# Substitutions in a nanobody against a SnoaL-like protein

The target is a SnoaL-like domain-containing protein from Pseudomonadota: MNNAKQLLFAYLESIRDPRAAGALFADDGVLELPYLKSLGIDGRAQGPKAIEGFIASLLAKVPDFAFRNVRLLIETPEQVFAEYEVEALVPSTGKIYRQLYAGRLVARDGKILLLREALDTMAAAHAFSTAQPN

The starting nanobody, numbered sequentially along its chain, is: EVQLVESGGGVVQPGGSLRLSCAASGFTVSTSFMYWYRQAAGIERELIASILDNGTIYYVDSVKGRFTISRDNSENTMYLQMNSLRAEDTGLYYCATALRSRRRLSNVWGQGTLVTVSS

Predicted structure:
């Protein structure tokens, strides 16, 4: 059975394979990025299929999306809190998306029950905006 | 030193064809994500085509079926074959990539090559 740490690394490593990433979640498992609401984006998906779709739509916009520099900050067998980074070109805008995520993962029975991520919404708005780069 | 140099732009009539080249130095085209962008006067730069490191190709709808992206690994060059050109294809065409130095990812742009489609 994968613990919370193992599930987080599996998720982060699978991000460019939406089906594999989604399959890490329990049937009632949730991926949520609640701060995206300030950008008009519903950042919540429940269940492996919906999560696969959410990740696939991200990869359509950012094909080179990959996590880097993972730092585990707090861990138990059931939960992990970590920071991890992205640097990737957003082809539609020609800008580099630079992000530091903070994520809390809750494991249940070897599956992800919850992955809840915070991010810098200004970094997202600038990278996905067609306005002039900095 | 990393450089991208576009060539092949010019003036053509509607329905005509042009082939743009993007010669790269300082990195390998065949293992990089490579992009074509265009910029018309008064409009923001738009992506038109991409070729990924694994060879997967994407086009925006406005050019699909008319433009073909390709690369020649022996010449370290990417191409854009543009057929059935229209007045709205007029603009400055750029090739681009993103390359990681030891510390960070950065954009690399060419200088652009001008395409004018007019009767």
């Amino acid at each position: 059975m994968n613990n919370a740490k193992q599930l987080l690394f599996a998720y982060l490593e699978s991000i460019r394979d939406p089906r594999a990433a989604g399959a890490l979640f329990a049937d009632d498992g949730v991926l949520e990025l609640p701060y995206l609401k300030s950008l008009g984006i519903d950042g919540r998906a429940q269940g492996p299929k919906a999560i696969e779709g959410f990740i696939a739509s991200l990869l359509a916009k950012v094909p080179d999306f990959a996590f880097r520099n993972v730092r585990l900050l707090i861990e138990t067998p059931e939960q992990v809190f970590a920071e991890y980074e992205v640097e990737a070109l957003v082809p539609s805008t020609g800008k580099i998306y630079r992000q530091l995520y903070a994520g809390r993962l809750v494991a249940r029975d070897g599956k992800i029950l919850l992955l809840r991520e915070a991010l810098d919404t200004m970094a997202a708005a600038h990278a996905f905006s067609t306005a002039q780069p900095n | 030193e990393v450089q991208l140099v576009e060539s092949g732009g010019g003036v053509v009539q509607p329905g005509g064809s042009l082939r743009l080249s993007c010669a790269a130095s300082g990195f390998t085209v065949s293992t990089s994500f490579m992009y074509w962008y265009r910029q018309a006067a008064g409009i923001e730069r738009e992506l038109i085509a991409s070729i990924l490191d694994n060879g997967t190709i994407y086009y925006v709808d406005s050019v699909k079926g008319r433009f073909t992206i390709s690369r020649d690994n022996s010449e370290n060059t990417m191409y854009l074959q543009m057929n059935s050109l229209r007045a709205e294809d007029t603009g400055l065409y750029y090739c681009a990539t993103a390359l990681r130095s030891r510390r960070r990812l950065s954009n690399v742009w060419g200088q652009g090559t001008l395409v004018t489609v007019s009767s």

All structures and binding outcomes here are computed rather than measured, so experiments could tell a different story.

1. Under R100F+L105I, predicted affinity drops sharply. In the binder's CDR3 loop, R100 forms a salt bridge with target E87, while L105 makes backbone hydrogen bonds to target E87 and R98. Phenylalanine cannot keep that salt bridge, and isoleucine branches closer to the backbone. Either could matter, but the variant has no reliable pose to inspect. The start remains the working design.

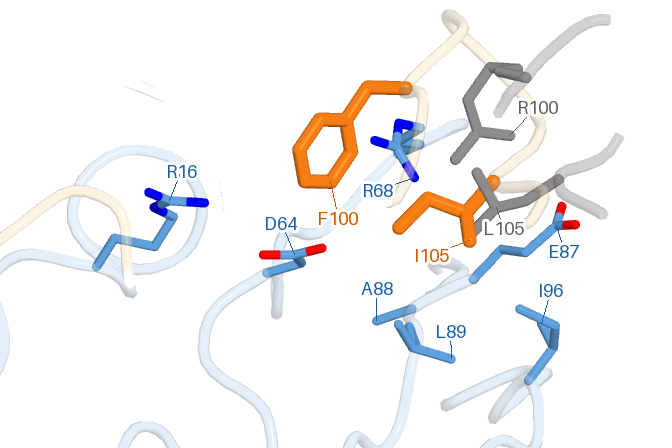
R100F+L105I near target R68, E87 and I96, with old side chains gray, new ones orange and target residues blue. Dashes in these pictures mark polar contacts in a single prediction; some don't hold up in repeat predictions, and the text doesn't count them.

2. R103G+L105K leaves the binder's modelled hold tighter. K105 keeps leucine's backbone hydrogen bonds and adds a salt bridge to target D64, giving up packing against target A88 and I96. R103 has no steady contact, and its replacement only grazes target E87. The new charge pair is a plausible cause, though neither substitution is tested alone. Both enter the working design.

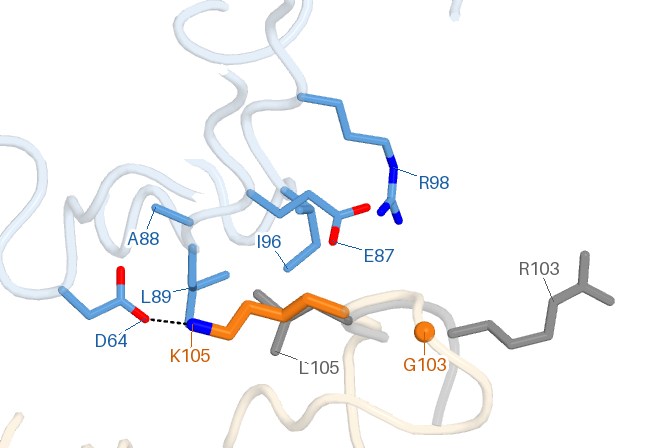
R103G+L105K near target D64, E87 and R98.

3. The Y35Q+K105S variant is predicted to associate far less readily than the working design, and cannot be placed with confidence. Y35, in CDR1, normally rests against target L89 and P91. Glutamine lacks its ring, and serine cannot supply the salt bridge to target D64, so both substitutions may contribute.

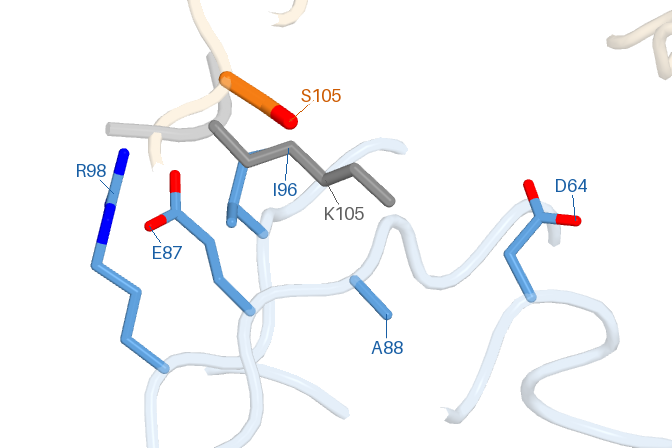
K105S near target D64, E87 and R98.

4. Should the binder carry R104E+N107L, its affinity is expected to hold roughly steady. In CDR3, E104 turns a like-charge encounter with target R98 into a salt bridge. L107 exchanges asparagine's hydrogen bond to the target G94 backbone, and its contact with target I96, for packing against target L89 and G94. Gains and losses may cancel, and the pair is set aside.

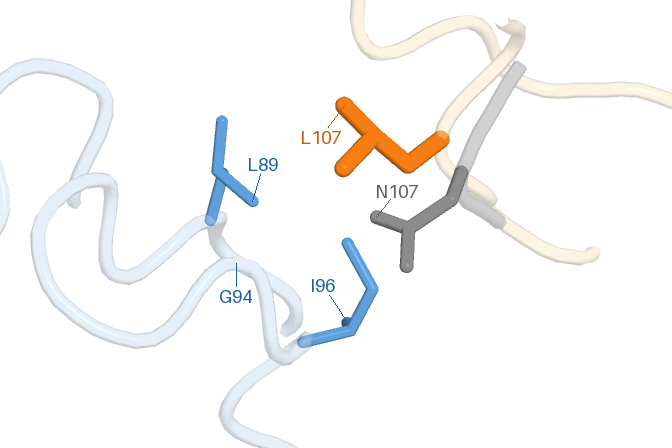
N107L near target L89, G94 and I96.

5. Under L99S+N107L, computed affinity goes up, and both substitutions are kept. L107 again lies against target L89 and G94, while CDR3 position 99 has no steady target contact before or after. The contacts do not explain the difference from variant 4: serine might help the loop indirectly, or R104E might have masked a benefit of leucine.

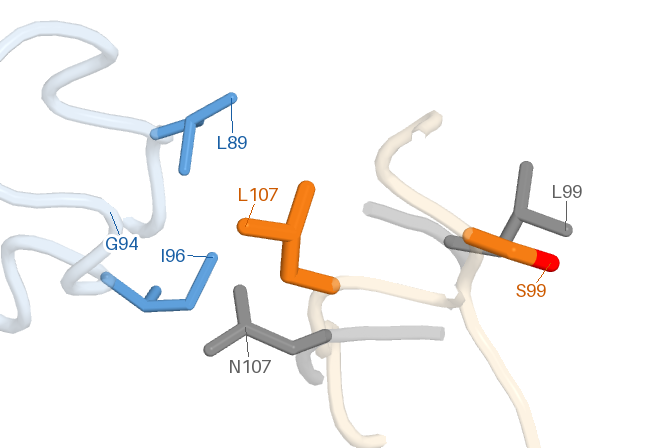
L99S+N107L with target L89, G94 and I96.

6. K105A+L107F leaves the predicted hold much looser, with no dependable pose. Alanine removes the charge that pairs with target D64, and phenylalanine brings a rigid ring to where leucine meets target L89 and G94. Lost attraction and crowding are both possible.

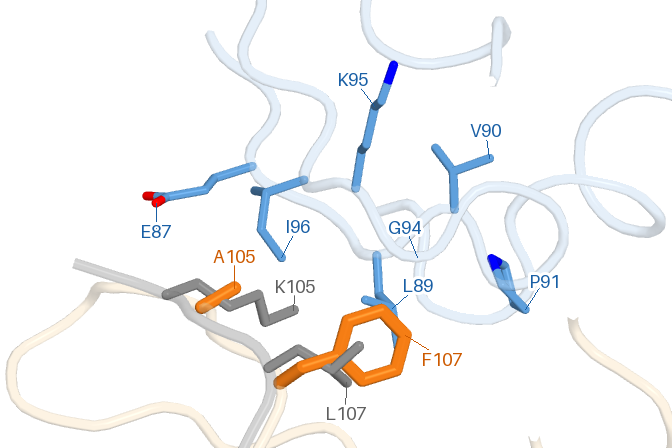
K105A+L107F near target E87, L89 and G94.

7. The F33N+Y35A variant is modelled as associating far less readily, and its placement is uncertain. In the working design, these CDR1 rings cover neighbouring patches: F33 lies against target P63 and D64, and Y35 against target L89 and P91. Two smaller side chains probably leave much of that surface uncovered.

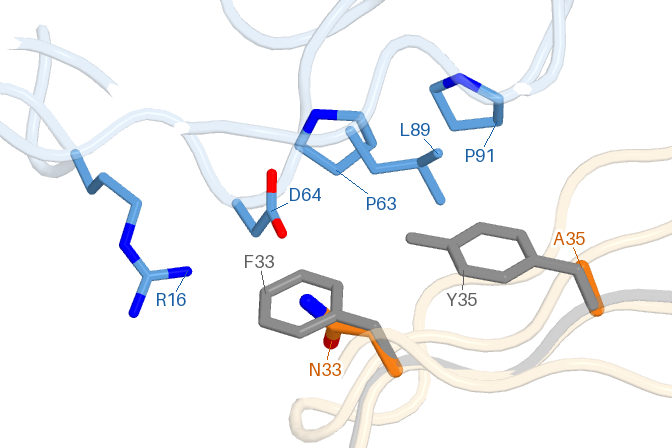
F33N+Y35A, overlaid on the working design's pose, near target P63, D64, L89 and P91.

8. Should the binder carry F33Y+L107Y, its predicted affinity falls steeply. Position 33 keeps its ring but gains a hydroxyl to accommodate near target P63 and D64, while position 107 grows bulkier beside target L89. No trustworthy pose emerges to separate the two effects.

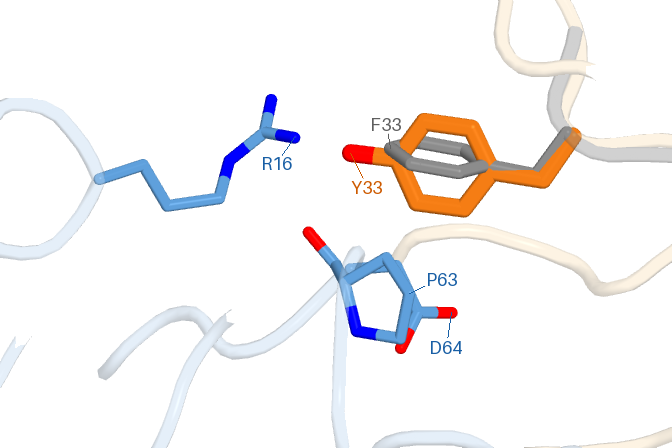
F33Y, overlaid on the working design's pose, near target R16, P63 and D64.

9. Under F33N+A98N, computed affinity goes far down, and the binding geometry is unresolved. The ring against target P63 is again removed. A98, in CDR3, only brushes target D64 and L89 in the working design, and a larger, polar asparagine may sit poorly beside that leucine.

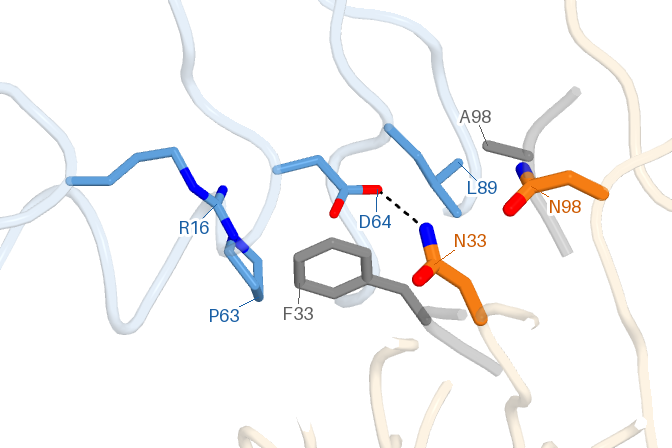
F33N+A98N near target P63, D64 and L89.

10. R100W+L107S leaves the modelled hold much weaker, without a credible pose. Tryptophan cannot reproduce arginine's salt bridge to target E87, and serine offers little of the nonpolar surface that leucine presents to target L89. This pair alone cannot show which loss matters.

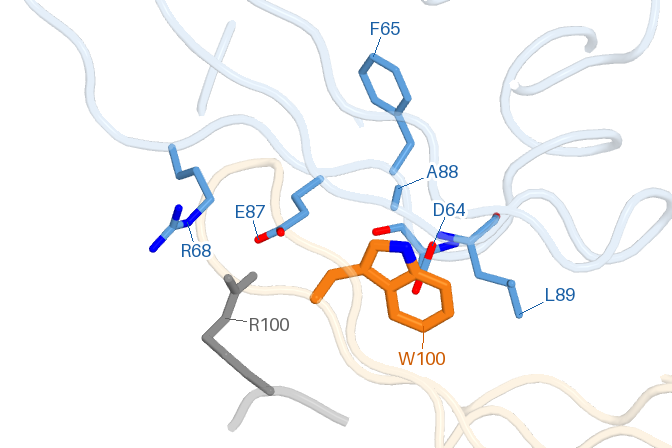
R100W, overlaid on the working design's pose, near target R68 and E87.

11. The F33K variant is predicted to associate far less readily. Lysine gains a salt bridge to target D64, but loses the packing against target P63 and brings positive charge close to target R16. The salt bridge from D53, in the binder's CDR2, to that arginine also disappears. A new charge pair apparently cannot repay the lost ring and the disturbance to its neighbours.

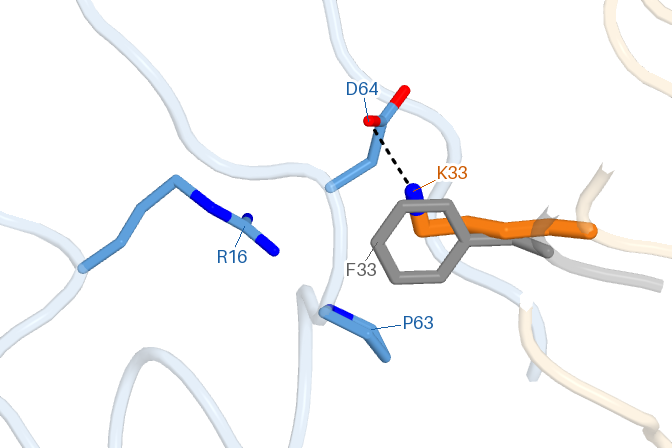
F33K near target R16, P63 and D64.

12. Should the binder carry L107I, its affinity is expected to rise. Isoleucine stays against target L89 but no longer packs against target G94. Elsewhere, binder A98 regains its packing with target L89, and K105 loses a backbone hydrogen bond to target E87. Moving the side-chain branch may improve the fit around the target's leucine, although the contact changes are mixed. I107 joins the working design.

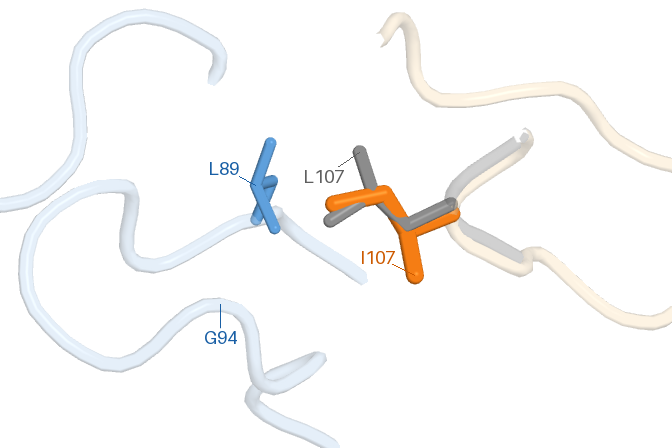
L107I near target L89 and G94.

13. Under I107Y, predicted affinity plunges, and no pose is convincing. Isoleucine fits against target L89, where a long aromatic side chain probably lacks room. This single substitution suggests that the rings at position 107 also contribute to the losses in variants 6 and 8.

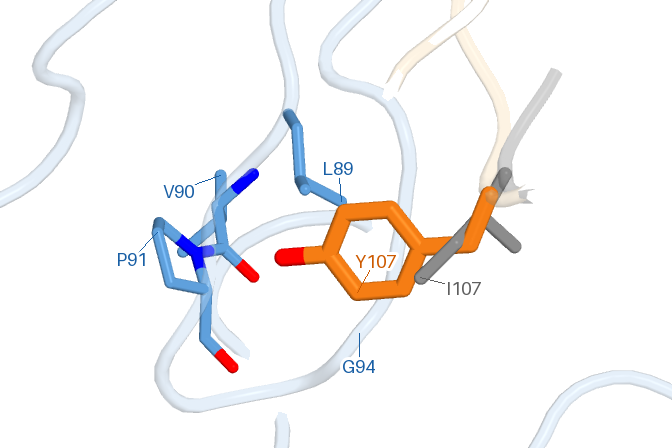
I107Y, overlaid on the working design's pose, near target L89, P91 and G94.

14. R104Q+I107R leaves the computed hold far looser and the binder's position uncertain. Glutamine removes a positive charge near target R98, which looks harmless in principle. The likelier problem is a long, charged arginine replacing isoleucine against nonpolar target L89, but the pair does not isolate it.

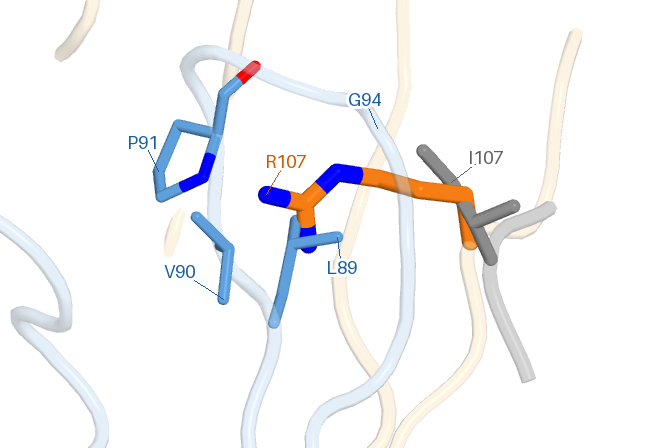
I107R, overlaid on the working design's pose, near target L89, P91 and G94.

15. The R100D+R104W variant is modelled as associating much less readily. Short, acidic D100 loses the salt bridge to target E87 and scarcely reaches target R68. W104 only skims target E87 and R98, whereas arginine packs against the latter. Both like-charge encounters are gone, but the lost contacts seem to outweigh that relief.

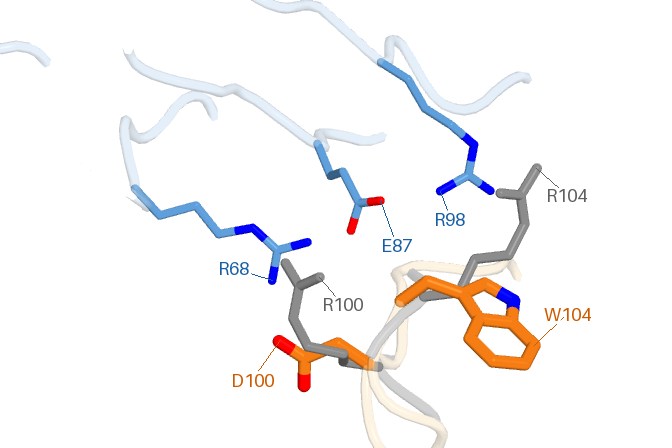
R100D+R104W near target R68, E87 and R98.

16. Should the binder carry R100K, its predicted affinity falls. Lysine keeps a positive charge near target R68, yet loses both the packing against it and the salt bridge to target E87. Arginine's reach and flat guanidinium group appear to provide something that charge alone does not.

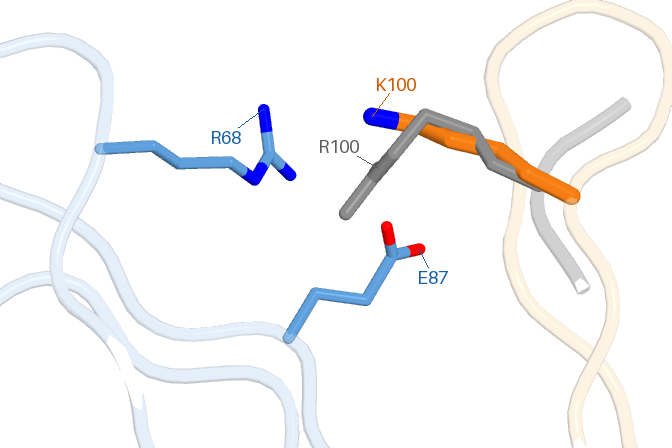
R100K near target R68 and E87.

17. Under R100W, computed affinity holds about steady, and R100 stays in the working design. Tryptophan gives up the salt bridge, but packs against both target R68 and E87 without charge repulsion. Broad contact can apparently stand in for the charge pair. This points toward L107S as the main liability in variant 10.

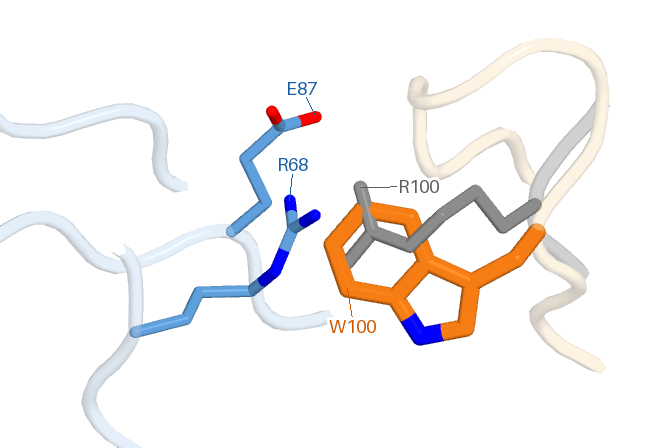
R100W near target R68 and E87.

18. Y35P+D53E leaves the predicted hold much looser. P35 still meets target L89 but loses tyrosine's contact with target P91, and proline may also strain the backbone. E53 preserves aspartate's charge, yet loses the salt bridge to target R16 and sits near acidic target D64. Either substitution could account for the decline.

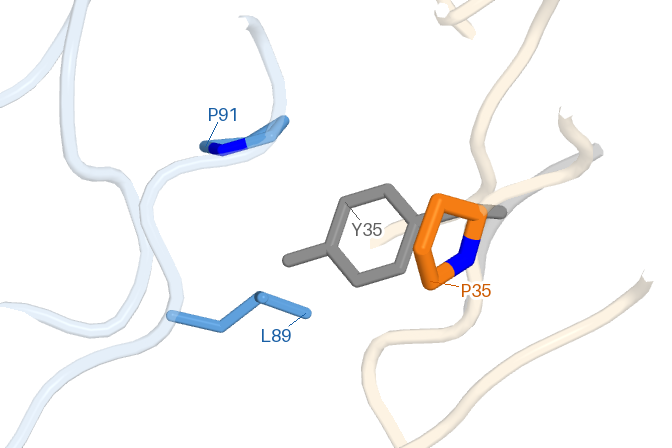
Y35P near target L89 and P91.

The best design overall carries L99S+R103G+L105K+N107I relative to the start. It is predicted to bind far more strongly, with a confidently modelled interface. Its sequence is: EVQLVESGGGVVQPGGSLRLSCAASGFTVSTSFMYWYRQAAGIERELIASILDNGTIYYVDSVKGRFTISRDNSENTMYLQMNSLRAEDTGLYYCATASRSRGRKSIVWGQGTLVTVSS

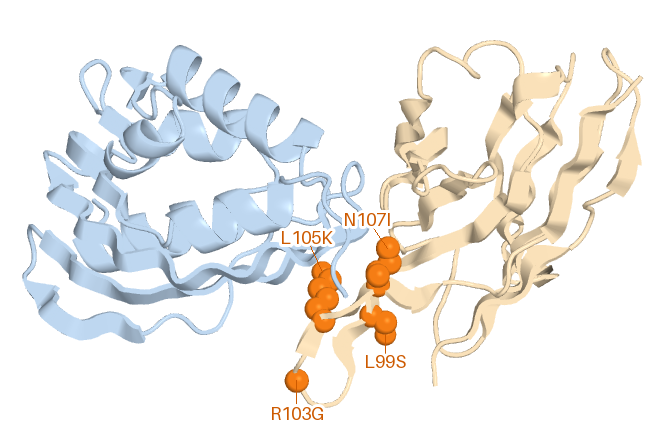
The final complex, with the target pale blue, the binder pale orange and side chains that differ from the start as orange spheres.

The predictions favor a binder that covers the target's nonpolar P63, L89 and P91. F33 and L52 meet the first, Y35, A98 and I107 gather around the second, and Y35 and framework L47 rest on the third, whose backbone accepts a hydrogen bond from binder Y37. Phenylalanine is favored at binder position 33 and a compact aliphatic side chain, preferably isoleucine, at 107. Support for tyrosine at 35 and alanine at 98 comes only from paired substitutions, and positions 37, 47 and 52 are untested.

Around that patch, the predictions favor binder K105 paired with target D64 and binder D53 with target R16, though neither is varied alone. Position 100 suits a large, flat side chain, arginine or tryptophan, that reaches both target R68 and E87. The clearest things to avoid are lysine at 33 or 100 and tyrosine at 107. Paired variants also argue against phenylalanine, serine or arginine at 107, and against shrinking the CDR1 rings.